The target is the ubiquitin-like domain of the probable very-long-chain enoyl-CoA reductase art-1 from Caenorhabditis elegans.

Target sequence: VYDAKRTDNLIITLEGISGSETIKAIKKRIAQKKLKLTEERQALRVEPKGKPLADDQKLSDLGLSSQKAVLYVRDLGPQ

Starting binder, a nanobody numbered sequentially along its chain: DVQLVESGGGLVQPGGSLRLSCAASGRTSSIEVIGWFRQAPGKAREFVVAIFSDGTTVDAVSLEGRFTISRDNAKNTVYLQINSLRPEDTAVYYCASILPRGGFRIDTEPGFDYWGQGTLVTVSS

Co-folded model of the target and the binder:
């Protein structure tokens, strides 16, 4: 079956977050925004390219601001 | 129902800037997302940027951060600041809104419930 998959790279900017939050918590916030992106479909990155962030990483470990986080989001498609 | 009216389009030179407005009226307290799409002549309408009611924004990576969305809560108006304009930015720009509901995809047209009439931006030397 040929299905036209949409691989969308989006930049999401979140405010009011804590550096102690994990990537898993951020994925939950994104899923609650009703973007059709359940947590398991999300690959988050601090750069457009590179290895996706692991769920247990904290924003402070990535050098991200506790006031504002800018992340690249890729939809991995149906799992 | 929600009504959306865009304004601010016009003729600009490459390298210039322009600010578009999207004024919302009607059931505005129900709006969850306001976003911008654009359609160049002969092309499909494409996603540009959106802002959620809580201030979260989502941008298309291909636009390289040149497009900034903001909101004026007092005026029920969303703005699109377009910087470093290029000829390929020439398009009709539409604002659109999403009311609360289950599952939608913010970067595609079917996810949006209400649309404005569009405002033309022309970038030419």
């Amino acid at each position: 079956v040929y299905d036209a998959k949409r691989t969308d790279n989006l930049i999401i900017t979140l405010e009011g977050i804590s550096g102690s939050e994990t990537i898993k918590a951020i994925k939950k916030r994104i899923a609650q925004k009703k973007l059709k992106l359940t947590e398991e479909r999300q690959a988050l990155r601090v750069e457009p390219k590179g290895k996706p962030l692991a769920d247990d990483q904290k924003l402070s470990d990535l050098g991200l601001s506790s006031q504002k986080a800018v992340l690249y989001v890729r939809d991995l498609g149906p799992q | 129902d929600v009504q959306l009216v865009e304004s601010g389009g016009g003729l600009v030179q490459p390298g210039g800037s322009l600010r578009l407005s999207c004024a919302a009226s009607g059931r505005t307290s129900s709006i969850e997302v306001i976003g911008w799409f654009r359609q160049a002549p002969g092309k499909a309408r494409e996603f540009v940027v959106a802002i959620f009611s809580d201030g979260t924004t989502v941008d298309a990576v291909s636009l390289e951060g040149r497009f900034t969305i903001s909101r004026d809560n007092a005026k029920n108006t969303v703005y699109l600041q377009i910087n470093s304009l290029r000829p390929e930015d020439t398009a009709v720009y539409y604002c659109a809104s999403i009311l609360p509901r289950g599952g939608f995809r913010i970067d595609t047209e079917p996810g949006f419930d209400y649309w404005g009439q569009g405002t033309l931006v022309t970038v030419s030397s």

All structures and outcomes here are computed predictions, and none has been tested by experiment.

What happens to predicted affinity when E32→R + T56→L is introduced into the starting binder? It falls, and the model finds no reliable way to dock the candidate. In CDR2, T56 lies against the target's I12, L14 and K33 and hydrogen bonds to K33, which a leucine side chain cannot do. In CDR1, E32 only grazes K33, but arginine would bring a positive charge near that lysine. Either mutation could be responsible, and neither is kept.

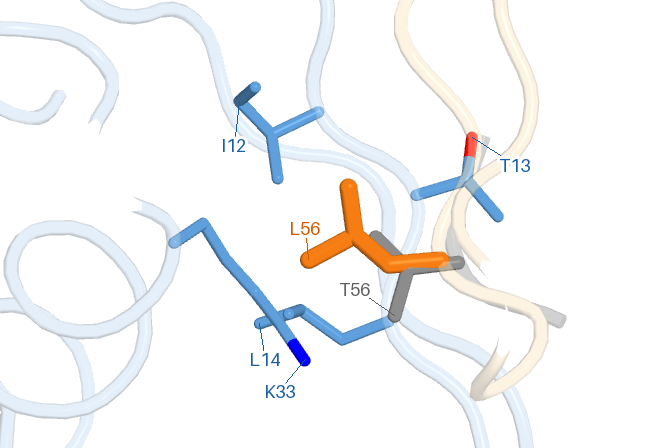
T56→L near the target's I12, T13, L14 and K33, with the old side chain in gray, the new one in orange and target residues in blue. These views use one predicted model apiece and draw its polar contacts as dashes; only those that persist from model to model count as bonds in the text.

Does F52→K + R105→K reduce predicted binding to the target? Yes, it reduces it, leaving the binding mode uncertain. F52 in CDR2 rests against the target's K33 and L35, where an added positive charge is probably unwelcome. R105 in CDR3 forms salt bridges with the target's D8 and D75, despite the like charge of its R41 nearby. Lysine keeps the charge but has less reach and fewer hydrogen bond donors. The starting design stays.

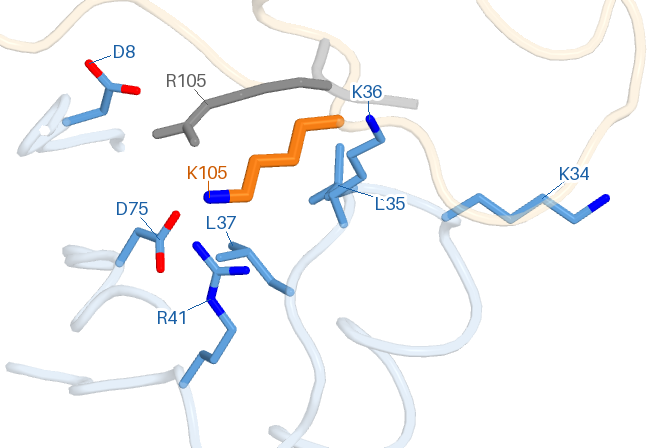
R105→K overlaid on the earlier pose, near the target's D8, K36, R41 and D75.

How would you evaluate the effect of F104→L on the binder's predicted affinity? Affinity decreases, and the candidate has no dependable placement. F104 in CDR3 only brushes the target's loop residues K34, L35 and K36, so its contacts explain little. A broad, flat ring may suit this spot better than a branched aliphatic group. The mutation is dropped.

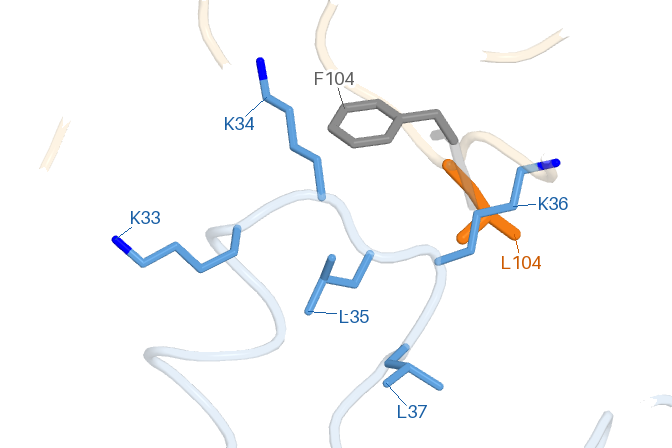
F104→L overlaid on the earlier pose, beside the target's K34, L35 and K36.

Can you tell how modelled binding shifts, if at all, with R105→Y + T108→S? It shifts downward, with no clear docking. Tyrosine cannot replace the salt bridges from R105 to the target's D8 and D75. T108, also in CDR3, has no lasting contact with the target, so the lost charge is the more obvious suspect, although the pair cannot be separated. Both are discarded.

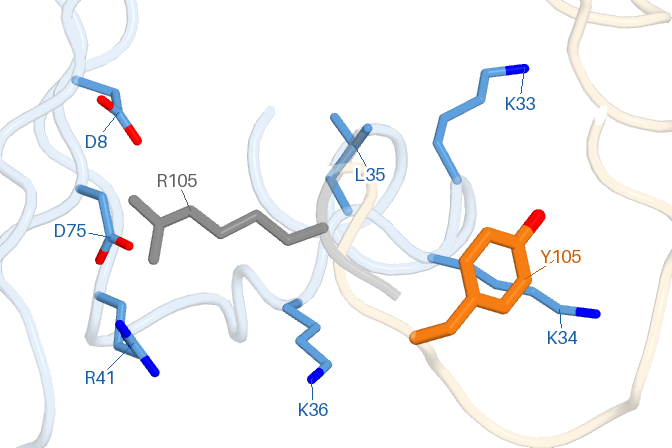
R105→Y overlaid on the earlier pose, near the target's D8, K36, R41 and D75.

Does P100→A + F104→Y improve the modelled fit with the target? Yes, predicted binding improves. Where F104 only skimmed the surface, Y104 lies against the target's K34 and hydrogen bonds to the backbone of K33. Tyrosine keeps a ring that can rest along a lysine's carbon chain and adds a polar hydroxyl. CDR3 position 100 makes no steady contact before or after, though it could affect loop shape. This candidate becomes the best design so far.

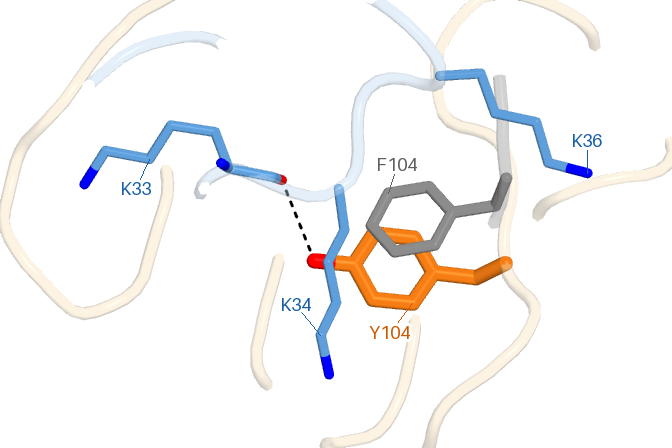
F104→Y beside the target's K33, K34 and K36.

What happens to predicted affinity when T57→L + I106→Y is introduced? It falls sharply, and the complex can no longer be modelled with confidence. T57 in CDR2 shares a backbone hydrogen bond with T13 in a target strand, and leucine may support that pairing less well than the strand-favoring threonine. I106 in CDR3 nestles against the target's L35, where tyrosine may be too bulky. Neither is carried forward.

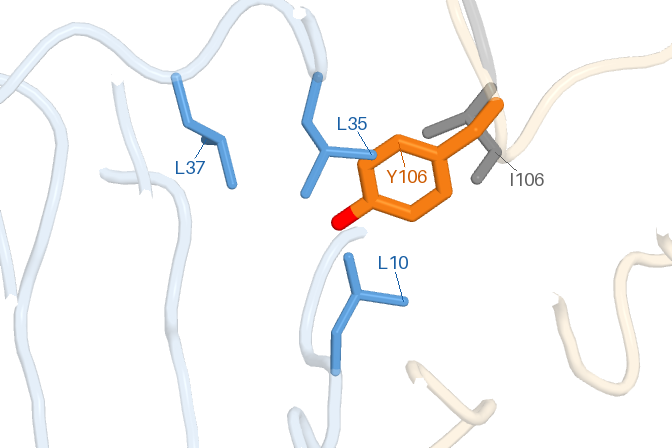
I106→Y overlaid on the earlier pose, near the target's L10, L35 and L37.

Does F52→Q + G55→N reduce predicted binding? Yes, greatly, and no trustworthy arrangement emerges. Glutamine puts a polar amide where F52 covers the target's K33 and L35. G55 in CDR2 makes only glancing contact with the target's E15, but glycine may allow a turn that a side chain would strain. The best design so far is unchanged.

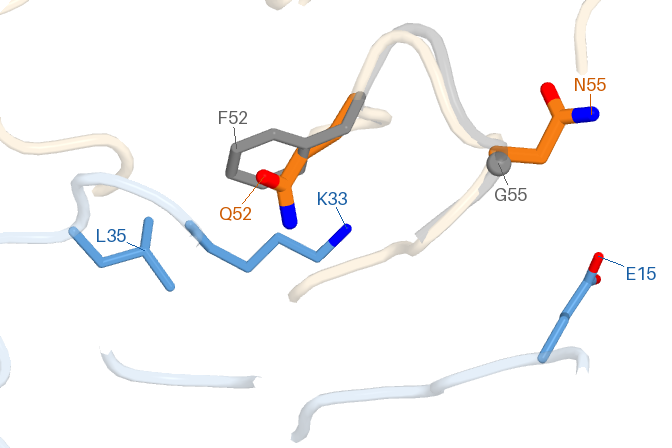
F52→Q + G55→N overlaid on the earlier pose, near the target's E15, K33 and L35.

How would you assess the effect of R105→L + D107→V on predicted affinity? Affinity decreases steeply, and the binder's position is unresolved. In the best design so far, R105 leans against the target's K36 rather than forming its original salt bridges, while D107 has no steady partner. The contacts leave so large a loss unexplained, though replacing two charged residues with greasy ones might reshape CDR3. The candidate is set aside.

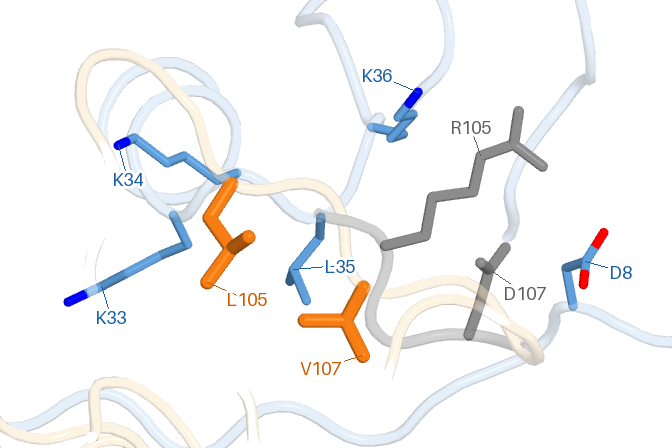
R105→L + D107→V overlaid on the earlier pose, near the target's D8, K34, L35 and K36.

How does modelled binding shift, if at all, with F52→L + D59→A? It shifts upward. L52 still touches the target's K33 but gives up the contact F52 had with L35. In CDR2, A59 keeps the backbone hydrogen bond to the target's I11 while losing the packing D59 had against it. Removing a charge from beside that hydrophobic residue may help, but neither mutation can be credited alone. Both join the best design so far.

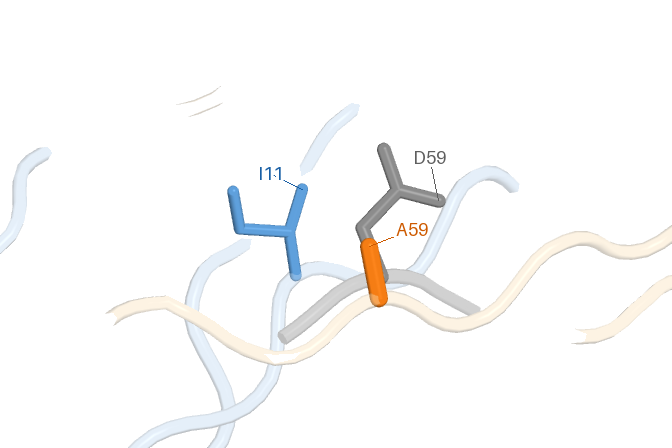
D59→A beside the target's I11.

Does G103→W + Y104→E improve complementarity at the interface? No, predicted binding worsens. In the best design so far, both CDR3 residues touch the target only lightly. W103 now lies across the target's K34 and K36 and hydrogen bonds to K36 through its own backbone, while E104 forms a salt bridge with K36. However, the binder's L52 loses contact with the target's K33. The new contacts may not repay that loss or the removal of glycine's flexibility and tyrosine's ring, and the pair is not kept.

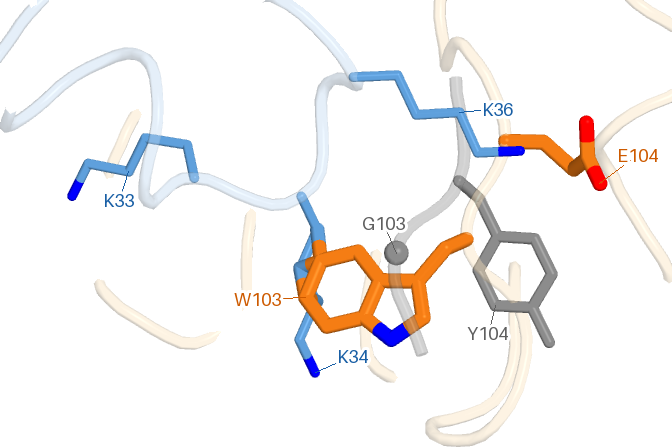
G103→W + Y104→E near the target's K33, K34 and K36.

What happens to predicted affinity when A59→F + G102→Y is introduced? It drops a long way, with no credible docking. A59 meets the target's I11 through a backbone hydrogen bond, and a large ring could obstruct that close approach. G102 in CDR3 just grazes the target's K34, and tyrosine could crowd or stiffen the loop. Both positions keep their small residues.

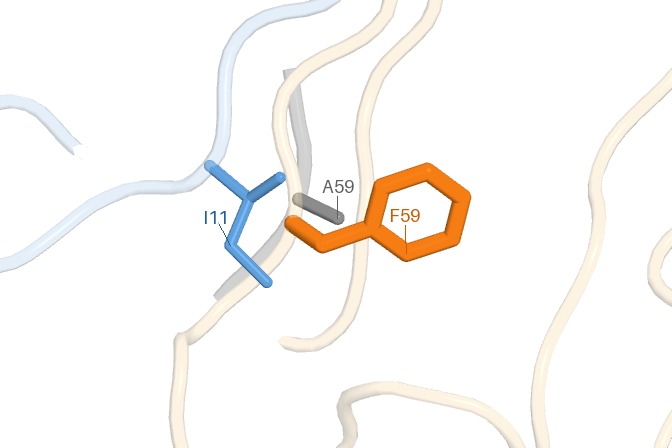
A59→F beside the target's I11.

Does T56→S + A59→D reduce predicted binding? Yes, severely, and the model cannot settle on a complex. T56 touches the target's I12 and K33 and hydrogen bonds to K33. Serine keeps the hydroxyl but lacks the methyl group that may support this fit. Aspartate returns a charge to the backbone pairing with the target's I11, although earlier designs docked with it present. Neither mutation is retained.

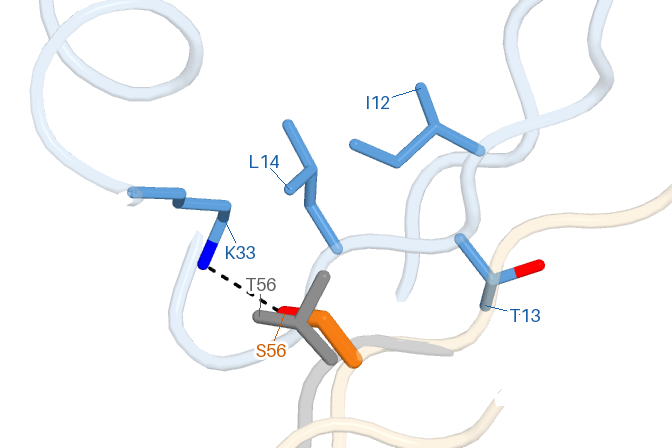
T56→S near the target's I12, T13, L14 and K33.

How would you judge the effect of T56→G + T57→H on predicted affinity? Affinity decreases greatly, and the docking is unreliable. Glycine removes the side chain that meets the target's I12 and K33. T57 now holds the target's T13 through both the backbone pairing and a further hydrogen bond, a geometry histidine may not match. Losing both threonines could also loosen this stretch of CDR2. The best design so far stands.

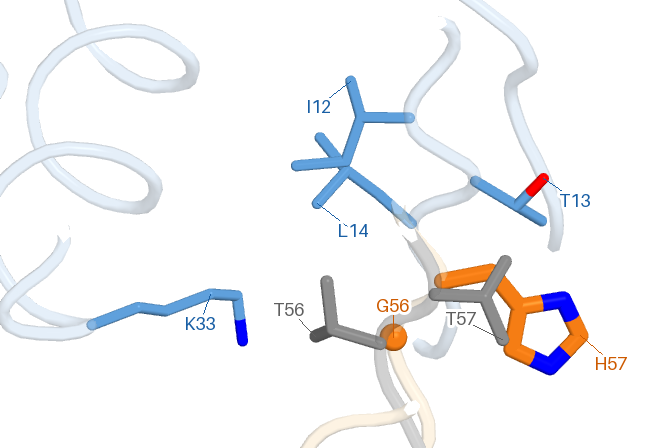
T56→G + T57→H near the target's I12, T13, L14 and K33.

Can you say how modelled binding shifts, if at all, with D54→E? It hardly shifts. D54 in CDR2 forms a salt bridge with K33 on the target's helix. Glutamate preserves the bridge and adds some packing against the same lysine, without a clear gain. This suggests that the charge matters more than the exact length of the side chain. D54 stays.

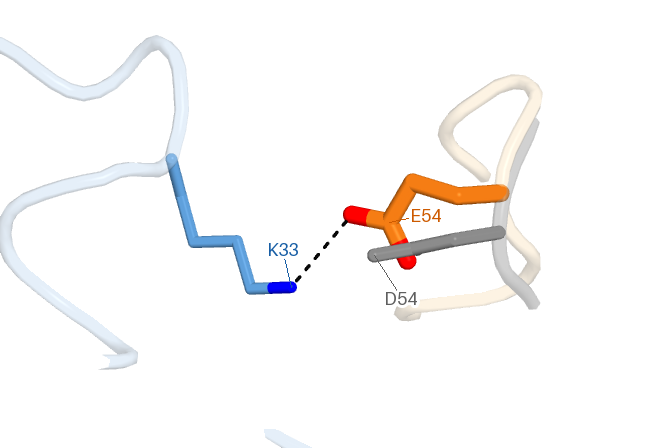
D54→E beside the target's K33.

Does Y104→P improve the modelled fit with the target? No, predicted binding worsens greatly, and no convincing complex forms. Y104 has only light contact with the target's K34, L35 and K36 in this design, so lost packing seems too small an explanation. Proline also removes the backbone NH and restricts the chain, which may distort CDR3. Tyrosine remains.

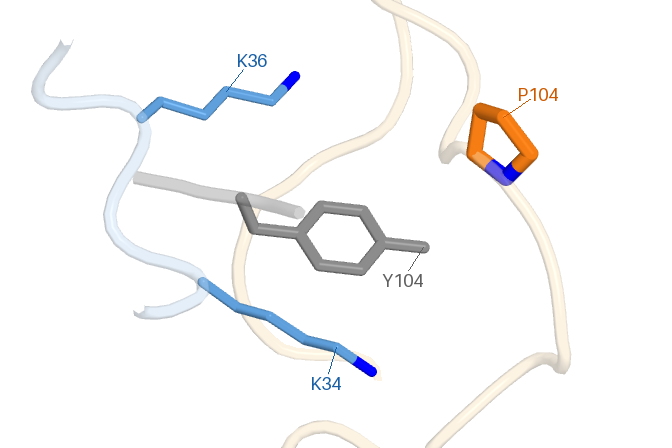
Y104→P overlaid on the earlier pose, near the target's K34 and K36.

What happens to predicted affinity when E32→D + V58→T is introduced? It falls steeply, leaving the binder without a well-defined position. V58 in CDR2 sits against a hydrophobic patch formed by the target's L10, I12 and L35. Threonine has a similar shape but would put a hydroxyl in that greasy setting. E32 rests against the target's K34, which the shorter aspartate may struggle to reach. Both mutations are dropped.

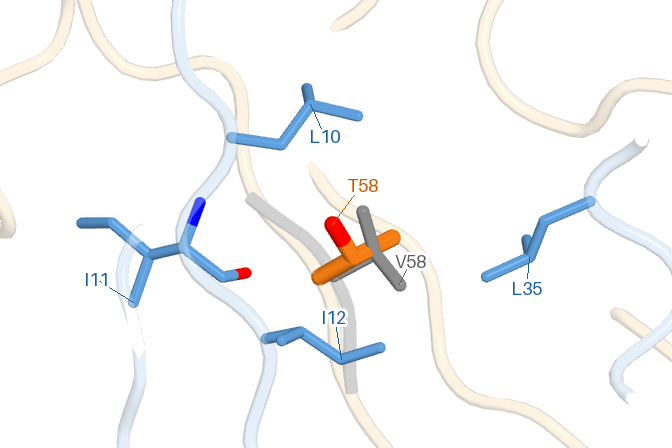
V58→T overlaid on the earlier pose, near the target's L10, I11, I12 and L35.

Does A100→P reduce predicted binding? No, it increases it. Neither residue makes steady contact with the target, so the effect is presumably indirect, perhaps because proline holds CDR3 in a useful shape. This restores the starting residue and suggests that the earlier gain from P100→A + F104→Y came from the tyrosine, though the background has since changed. The candidate becomes the best design so far.

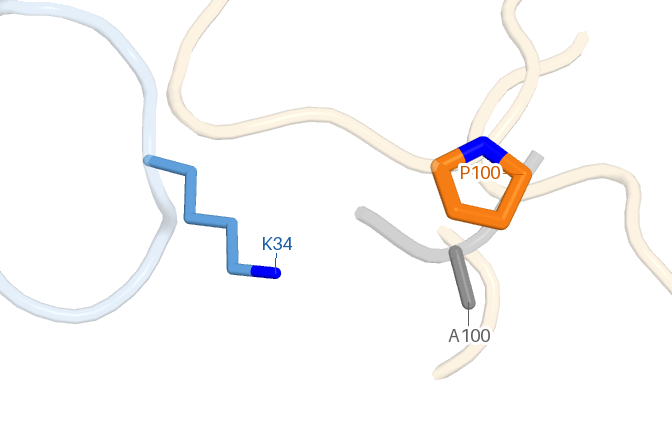
A100→P, shown with the target's K34.

How would you evaluate the effect of I106→L + P110→D on predicted affinity? Affinity increases. L106 sits against the target's L35 as I106 did, and CDR3 position 110 stays out of steady contact. Elsewhere, the binder's L52 loses its contact with the target's K33, and framework residue V61 loses its backbone hydrogen bond to the target's N9. The contacts do not account for the gain, which could reflect a subtler fit or a change in the loop. Both mutations are carried forward.

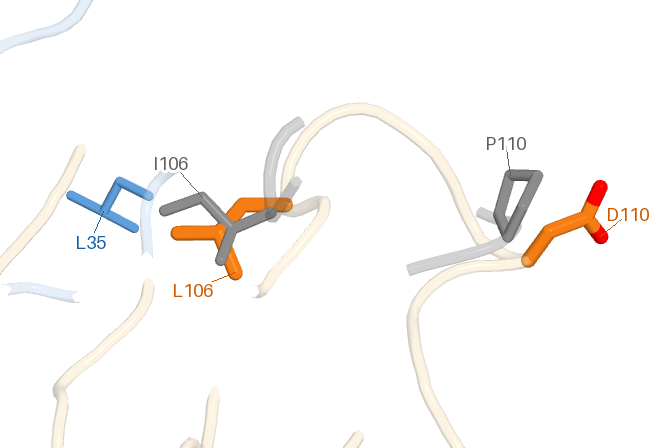
I106→L + P110→D, shown with the target's L35.

How does modelled binding shift, if at all, with D54→F + Y104→N? It shifts far downward, and the model cannot place the binder reliably. Phenylalanine removes the salt bridge from D54 to the target's K33. Y104 now shares a backbone hydrogen bond with the target's K34 and lies against K34 and L35. Asparagine could keep the backbone bond but offers much less surface. Neither mutation is kept.

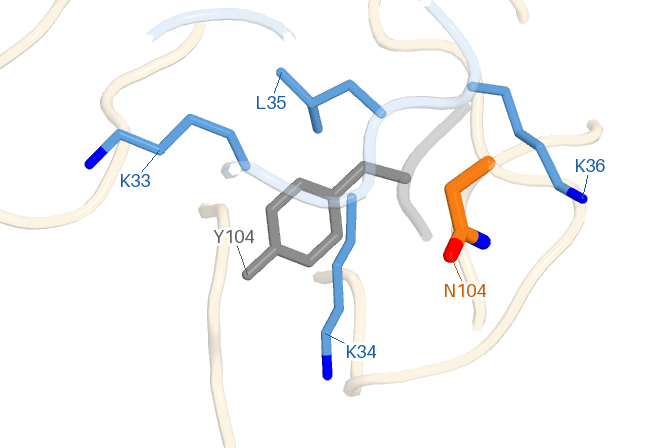
Y104→N near the target's K33, K34, L35 and K36.

The best design overall carries F52→L + D59→A + F104→Y + I106→L + P110→D. It is predicted to bind far better than the starting design, and its interface is modelled with confidence.

Final sequence: DVQLVESGGGLVQPGGSLRLSCAASGRTSSIEVIGWFRQAPGKAREFVVAILSDGTTVAAVSLEGRFTISRDNAKNTVYLQINSLRPEDTAVYYCASILPRGGYRLDTEDGFDYWGQGTLVTVSS

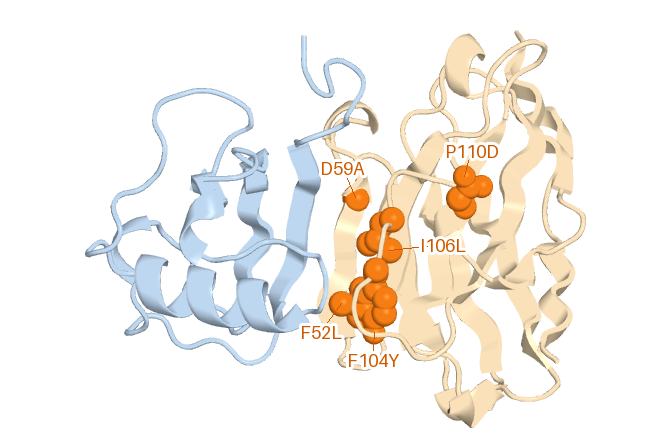
The whole final complex, with the target in pale blue, the binder in pale orange and side chains that differ from the start as orange spheres.

The predictions favor a binder that pairs its backbone with a target strand while also holding the neighboring lysine-rich stretch. Along the strand, the binder's T57 and A59 hydrogen bond to the target's T13 and I11, with threonine and a small neutral residue the preferred side chains. Compact hydrophobic residues cover the adjacent surface: V58 meets the target's L10 and I12, V61 its N9, L10, I11 and Y72, and L106 its L35.

At the lysines, the predictions favor acidic and hydrogen-bonding partners. Binder position 54 bridges to the target's K33 with either aspartate or glutamate, T56 hydrogen bonds to the same lysine, and E32 bridges to the target's K34. In CDR3, the backbones of R101 and Y104 bond to K34, Y104 also covers K34 and L35, and R105 lies against K36. Tyrosine is the best residue tried at 104, and proline is preferred at 100 despite making no steady contact.

The predictions argue against replacing the binder's T56, T57 or R105, putting polar groups at 52 or 58, adding positive charge near the target's K33, or placing large rings at 54, 59, 102, 103 or 106. Those cautions come from paired mutations, so each is tentative. Single mutations give firmer reason to avoid leucine or proline at binder position 104.